A binder for this site on a bacterial PIN domain-containing protein faces a mixed surface. Nonpolar side chains on a helix and a neighboring strand lie among acidic groups and exposed backbone, so covering them risks stripping water from polar atoms that then need new partners.

Target sequence: MKAFFDSSGLAKRYIEEPGSSRVQEILEEATSLGLSAICIPEIVSALCRRKREGSISHQQYQEAKASLLNEAADSFVVNLTQEILLGTIALLEKSILRAMDAIPIACAMEWNADLFVSSDEKQLLAAKKAGLKITQV

Starting minibinder, 81 residues: VEERVRELYRRWRQTDDRREKVRLLGEVVALESAVMVAAFRAERAAGGRDPELRRRAARARRGYKRANRLFWHALARLTAN

Predicted starting complex, target first:
């Protein structure tokens, strides 16, 4: 099963919060992991914020970042191609979404994902409307 | 595309500059991603029953996975302070 993760879902692999166990279960069932290229900087941004807030130490930040980059090395990281840009525009015309929420859906469709994983209910409804199987974490 | 990829890998092997390695591998990933997407699209358009298109898609997938692994490992080394 090809699982595509939005950053809001995949971040739970590196930041303990409600849904982290569900994310791990899905990753264990998946044969391939897909991400948008924007997923990596979005998760690093979230890690940086938690470090600034004191929620994680610098050492914890470094470990999480290393884990994230190693995960990306074993994943399909979908780039922002012309086809993705066109698909993103089409999604924005059909659903009320932010551009950063539409891009992962377009990437998942181009990659032909079996499952789209997110914690954002509005994004999930748009992904389902676009024909993707969804699960919320 | 194959000739360009081979040239990029040759240059990648020849440089010791971490930033240059990441740049070269990034170009390889971009090319291999395009090949993989096109191969998957062709296979899907044929209904998934054309053995040659399936083999092309499999080769493209392997080429992409190799390039992607090398790129992210190189990036991790470049950004490890």
């Amino acid at each position: 099963m090809k699982a595509f993760f939005d950053s809001s879902g995949l971040a739970k692999r590196y930041i303990e919060e409600p849904g982290s166990s569900r994310v791990q279960e899905i990753l264990e069932e998946a044969t391939s992991l897909g991400l948008s290229a924007i997923c990596i900087p979005e998760i690093v941004s979230a890690l940086c914020r938690r470090k600034r807030e004191g929620s994680i130490s610098h050492q914890q930040y470094q470990e999480a970042k290393a884990s994230l980059l190693n995960e990306a090395a074993d994943s399909f990281v979908v780039n922002l191609t012309q086809e993705i840009l066109l698909g993103t525009i089409a999604l924005l015309e059909k659903s009320i979404l932010r551009a950063m929420d539409a891009i992962p859906i377009a990437c998942a469709m181009e990659w032909n994902a079996d499952l789209f994983v997110s914690s954002d209910e509005k994004q999930l409804l748009a992904a389902k409307k676009a024909g993707l199987k969804i699960t919320q974490v | 595309v194959e000739e360009r990829v081979r040239e990029l890998y040759r240059r990648w092997r020849q440089t010791d500059d971490r930033r240059e390695k990441v740049r070269l591998l990034g170009e390889v990933v971009a090319l291999e991603s395009a090949v993989m997407v096109a191969a998957f699209r062709a296979e899907r358009a044929a209904g998934g029953r054309d053995p040659e298109l399936r083999r092309r898609a499999a080769r493209a997938r392997r080429g992409y996975k190799r390039a992607n692994r090398l790129f992210w490992h190189a990036l991790a080394r470049l950004t490890a302070n």

All structures and binding effects here come from computed models and their scoring, not from measurement.

The binder meets the target mainly through its third helix, with support from its second. Each round applies one or two swaps to the running best, initially the starting design.

## Round 1: N68Q

Binder N68, on helix 3, hydrogen bonds to the backbone of target A72 and S75. Lengthening it to glutamine is disfavored by the calculation. Q68 bonds to the backbone of target V77 instead, and several other contacts disappear, including the salt bridge from binder R41 to target E110. The extra methylene probably carries the amide past its original partners.

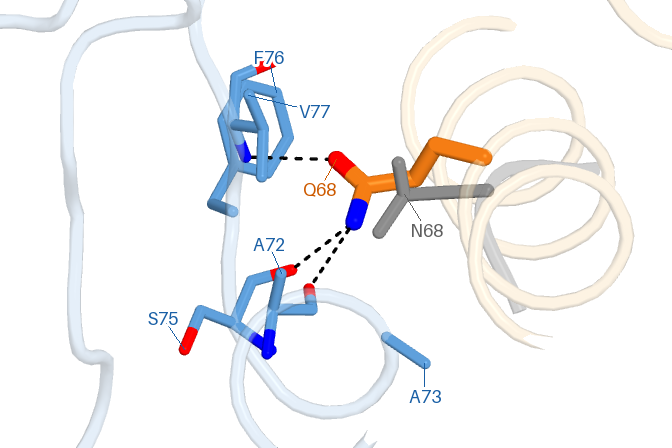
N68Q beside target A72, S75 and V77, with the old side chain in gray, the new one in orange and target residues in blue. Each close-up shows one of several predicted models, with close polar atoms joined by dashes; the text follows the consensus of the predictions, so the two can differ.

## Round 2: R61V/K65M

Binder R61 and K65, on helix 3, both rest against target F76, and R61 also hydrogen bonds to target S32 near the like charge of target K2. The double swap leaves the score about level and is not kept. Both new residues still touch F76, and M65 also reaches target D74 and S75. Added packing and reduced repulsion may offset the lost hydrogen bond.

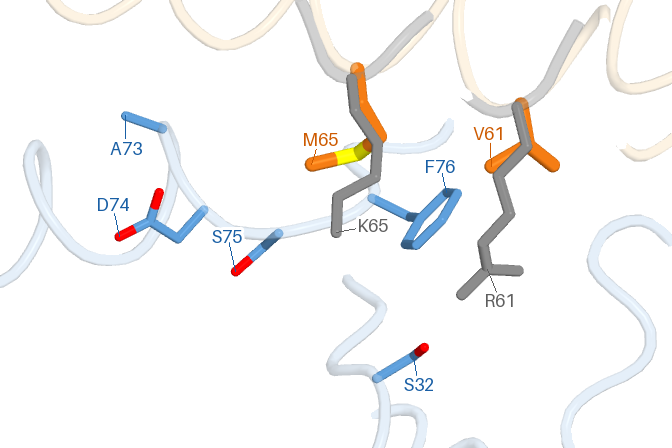
R61V/K65M with target S32, D74, S75 and F76.

## Round 3: N68D

This swap puts a carboxylate where the binder's amide bonds to the backbone of target A72 and S75. The result is a predicted loss. The variant cannot be placed reliably on the target, so its contacts are unknown. Aspartate matches asparagine in size, but its side chain cannot donate hydrogen bonds, a likely handicap beside backbone carbonyls.

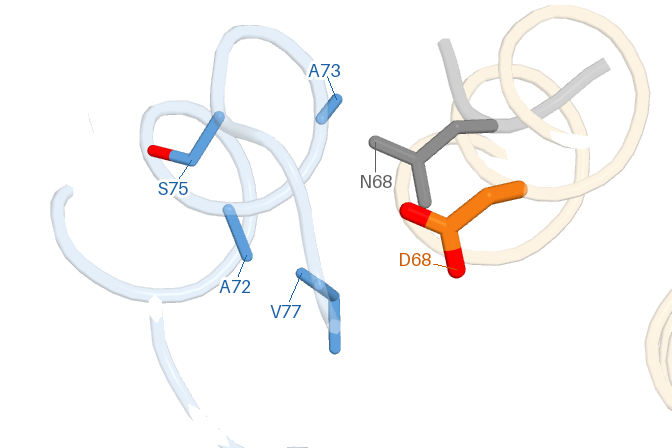
N68D with target A72, A73, S75 and V77.

## Round 4: N81Q

The binder's last residue, N81, only grazes target Q62. With glutamine there, predicted binding is essentially unchanged. Q81 forms a backbone hydrogen bond to target Q62 while binder R61 loses its bond to target S32, possibly an even trade. N81 stays.

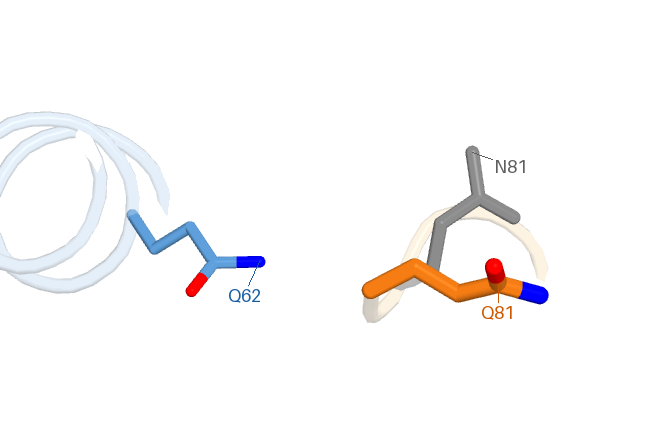
N81Q near target Q62.

## Round 5: R69Q

Binder R69, on helix 3, lies just within reach of target A73 and D74. The glutamine variant is inferior by the score. It keeps the same marginal contacts, so these do not explain the difference. One possibility is that arginine's charge attracts the acidic D74 even without close contact.

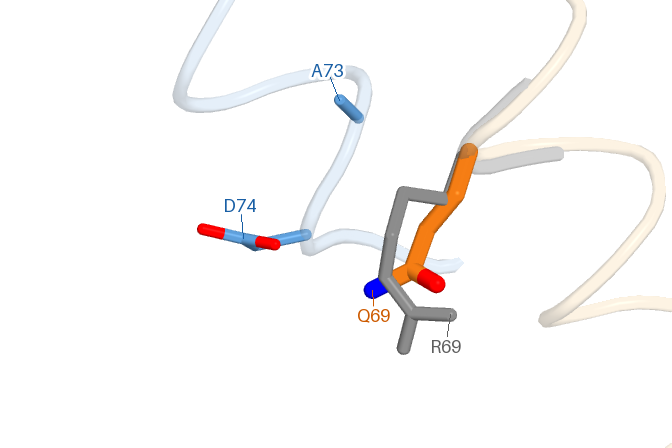
R69Q beside target A73 and D74.

## Round 6: Y64Q

Binder Y64, on helix 3, lies against target F76 and hydrogen bonds to the backbone of target V77. The calculation is indifferent to glutamine here, and tyrosine is retained. Q64 preserves the hydrogen bond, but neither it nor binder M36 now covers F76. New contacts from helix 2 to target N79, E83 and E110 may compensate.

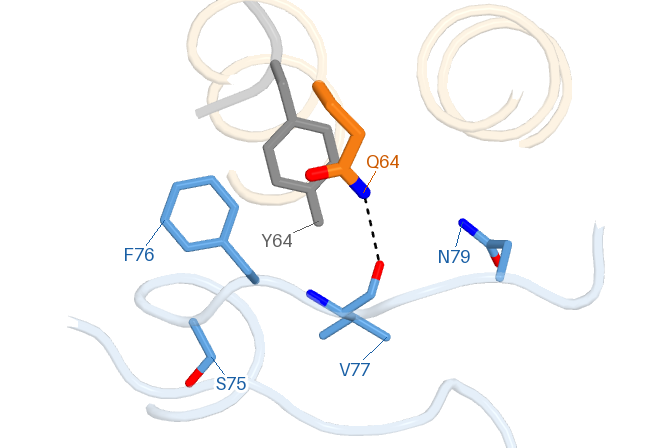
Y64Q with target F76, V77 and N79.

## Round 7: N81D

Aspartate replaces the binder's terminal asparagine, which brushes target Q62. The score hardly moves, and the swap is dropped. D81 finds no lasting partner, and the bond from binder R61 to target S32 is again absent. The chain end appears to contribute little.

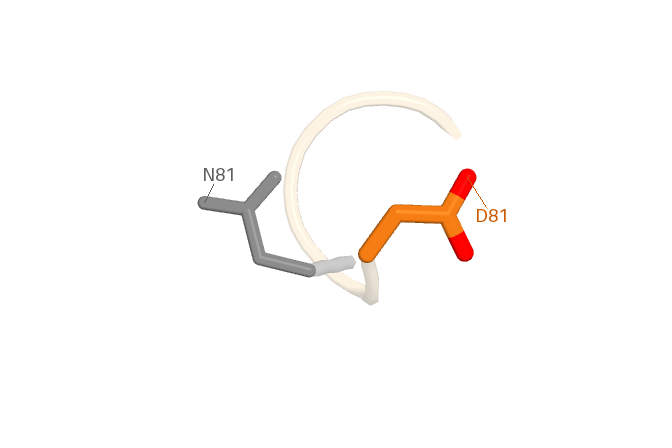
N81D, with no target residue close enough to be drawn.

## Round 8: R41Y/Y64G

Binder R41, on helix 2, forms a salt bridge with target E110, while binder Y64 engages target F76 and V77. Replacing both brings a large predicted loss. No dependable binding geometry emerges. The missing charge pair, the missing ring at position 64 and glycine's tendency to destabilize helices could all contribute, but their effects cannot be separated.

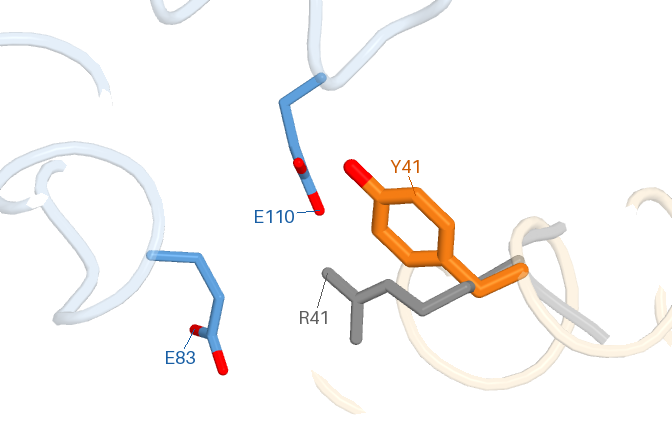
R41Y near target E83 and E110, with the variant laid onto the earlier design's pose.

## Round 9: W72F

Binder W72, on helix 3, occupies a nonpolar patch formed by target I40, L69, A72, A73 and V77. Phenylalanine is favored by the calculation, and this variant becomes the running best. F72 touches the same residues, and binder N68 gains a hydrogen bond to the backbone of target A73, although binder V37 and H73 lose contacts. The smaller ring may let the helix settle more comfortably against the target.

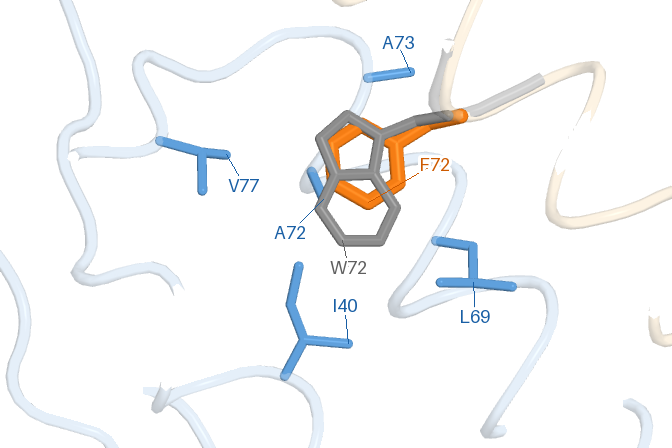
W72F among target I40, L69, A72, A73 and V77.

## Round 10: Y64L

In the design now carrying F72, leucine replaces the tyrosine that contacts target F76 and the V77 backbone. The two designs score about equally, so Y64 remains. L64 scarcely reaches either residue, and binder N68 loses its bonds to target A72 and A73. Helix 2 may make up the difference, since binder V37 now meets target E83 and E110, and binder F40 meets target W111.

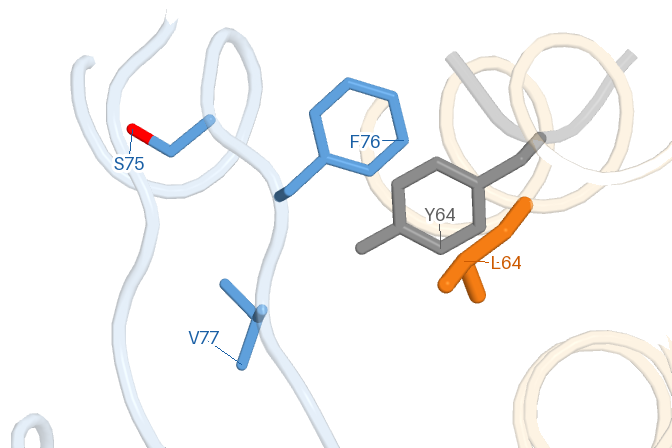
Y64L with target S75, F76 and V77.

## Round 11: A76D

Binder A76, one helical turn beyond F72, sits against target L69. Aspartate at this position is strongly disfavored by the calculation. D76 still touches L69, and no contact is lost. The likely cost is a carboxylate held against a nonpolar side chain with no partner for its charge.

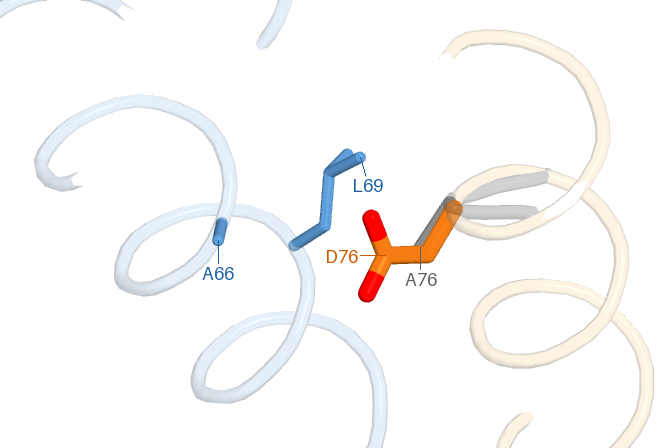
A76D beside target A66 and L69.

## Round 12: R54V/A76K

Both swaps fall on binder helix 3, where R54 has no consistent target contact and A76 touches target L69. Together they yield a predicted gain, and both enter the running best. V54 also lacks a steady partner, whereas K76 lies along target A66 and L69 and hydrogen bonds to target N70. Lysine can cover nonpolar surface with its long stem while holding its charge clear, making it the more plausible cause, though neither swap is tested alone.

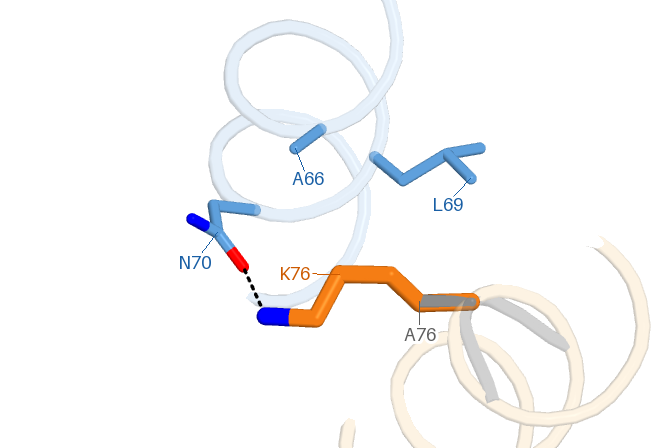
A76K with target A66, L69 and N70.

## Round 13: Y64F

This swap removes the hydroxyl from binder Y64, which bonds to the backbone of target V77, and keeps the ring that meets target F76. By the score, the variant is far inferior. F64 touches both residues without a hydrogen bond, binder N68 loses its bond to target A73, and helix 2 gains contacts. Loss of the V77 bond cannot be the whole reason, because leucine is tolerated without it in an earlier design. The contacts leave this result unexplained.

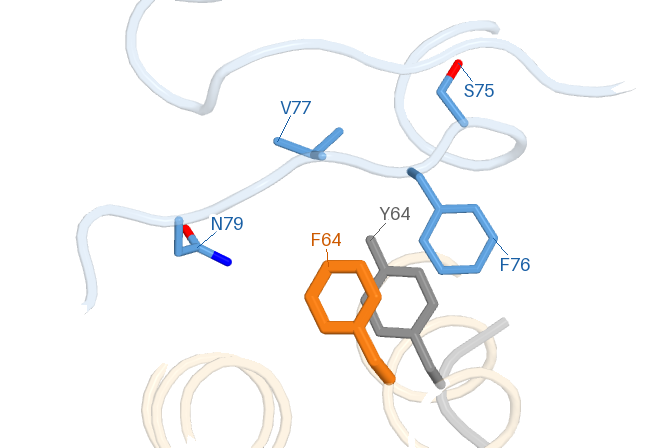
Y64F with target F76, V77 and N79.

## Round 14: R61V/N68L

In the running best, binder R61 leans on target F76, and binder N68 bonds to the backbone of target A72, A73 and S75. A large predicted loss follows when both become nonpolar. The modelled complex is too uncertain to assign contacts. Suspicion falls on leucine, whose side chain cannot hydrogen bond, since R61V is tolerated alongside K65M in round 2. Neither swap is isolated, however.

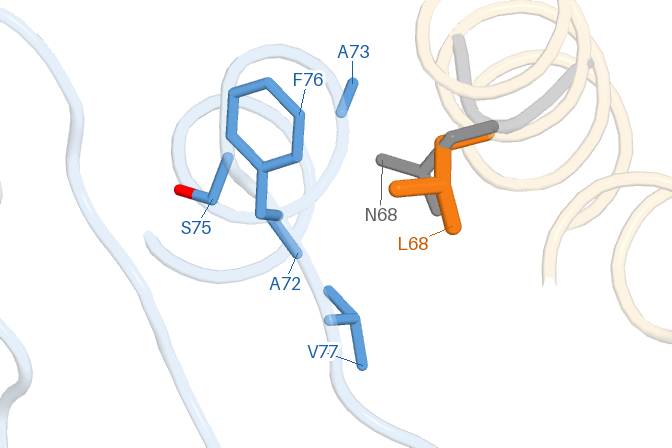
N68L near target A72, A73 and S75, with the variant laid onto the earlier design's pose.

## Round 15: R69T

Binder R69 by now forms a salt bridge with target D74. The calculation heavily disfavors threonine in its place. The charge pair is gone, although T69 bonds to the backbone of target A73 and binder K65 to that of target D74. Together with R69Q, this suggests that neutral polar groups do not substitute for a positive charge here.

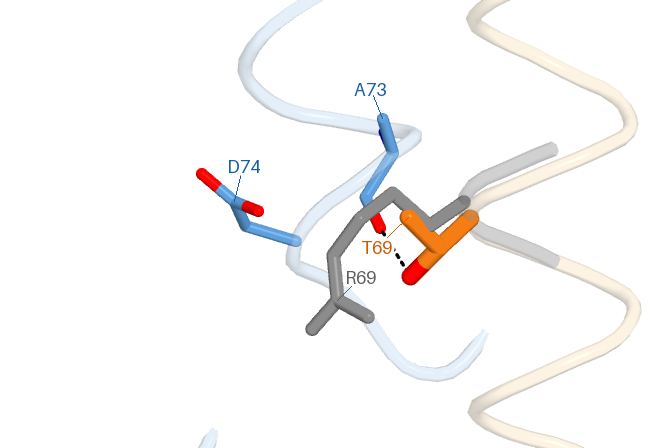
R69T beside target A73 and D74.

## Round 16: V37T

Binder V37, on helix 2, makes glancing contact with target E110. The threonine variant is superior by the score and becomes the running best. T37 touches E110 just as lightly, so the contacts offer no explanation. A hydroxyl may suit this acidic edge better than a methyl group does.

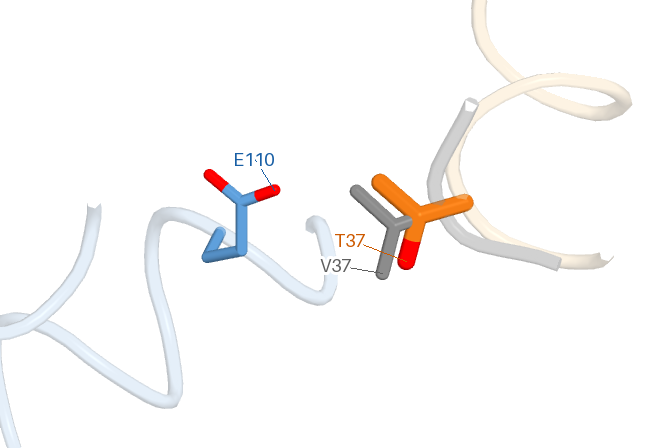
V37T near target E110.

## The resulting design

The best design overall carries V37T/R54V/W72F/A76K and shows a large predicted gain over the start.

Final sequence: VEERVRELYRRWRQTDDRREKVRLLGEVVALESAVMTAAFRAERAAGGRDPELVRRAARARRGYKRANRLFFHALKRLTAN

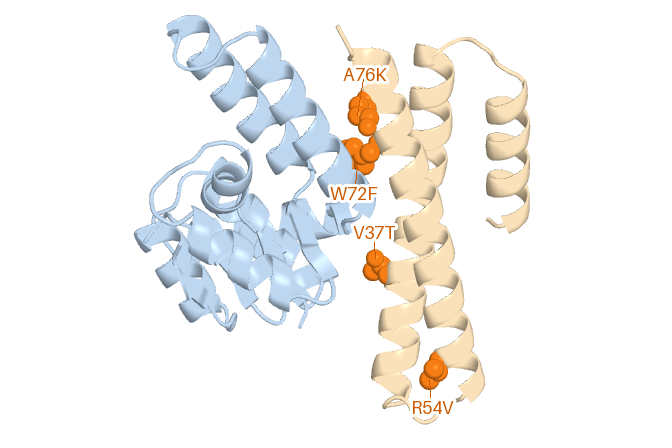
The whole final complex, with the target in pale blue, the binder in pale orange and the side chains that differ from the start as orange spheres.

## What the target wants from a binder

The predictions favor a helix with a nonpolar anchor surrounded by well-placed polar groups. At binder position 72, phenylalanine is preferred to tryptophan on the patch around target I40, L69 and V77. Position 68 is best served by asparagine, whose short amide bonds to the target backbone, and position 69 by arginine facing target D74. Lysine at 76, favored jointly with R54V, extends the interface to target A66 and N70.

Binder M36, R61, Y64 and K65 surround target F76. Position 64 follows no simple rule: glutamine and leucine each match tyrosine in earlier designs, whereas phenylalanine fares far worse in a later one. On binder helix 2, R41 pairs with target E110, and threonine is preferred to valine at 37. The binder's last residue appears to matter little.

The calculations argue against lengthening or acidifying binder N68, neutralizing position 69, or placing aspartate at 76. They also strongly disfavor the combinations R41Y/Y64G and R61V/N68L.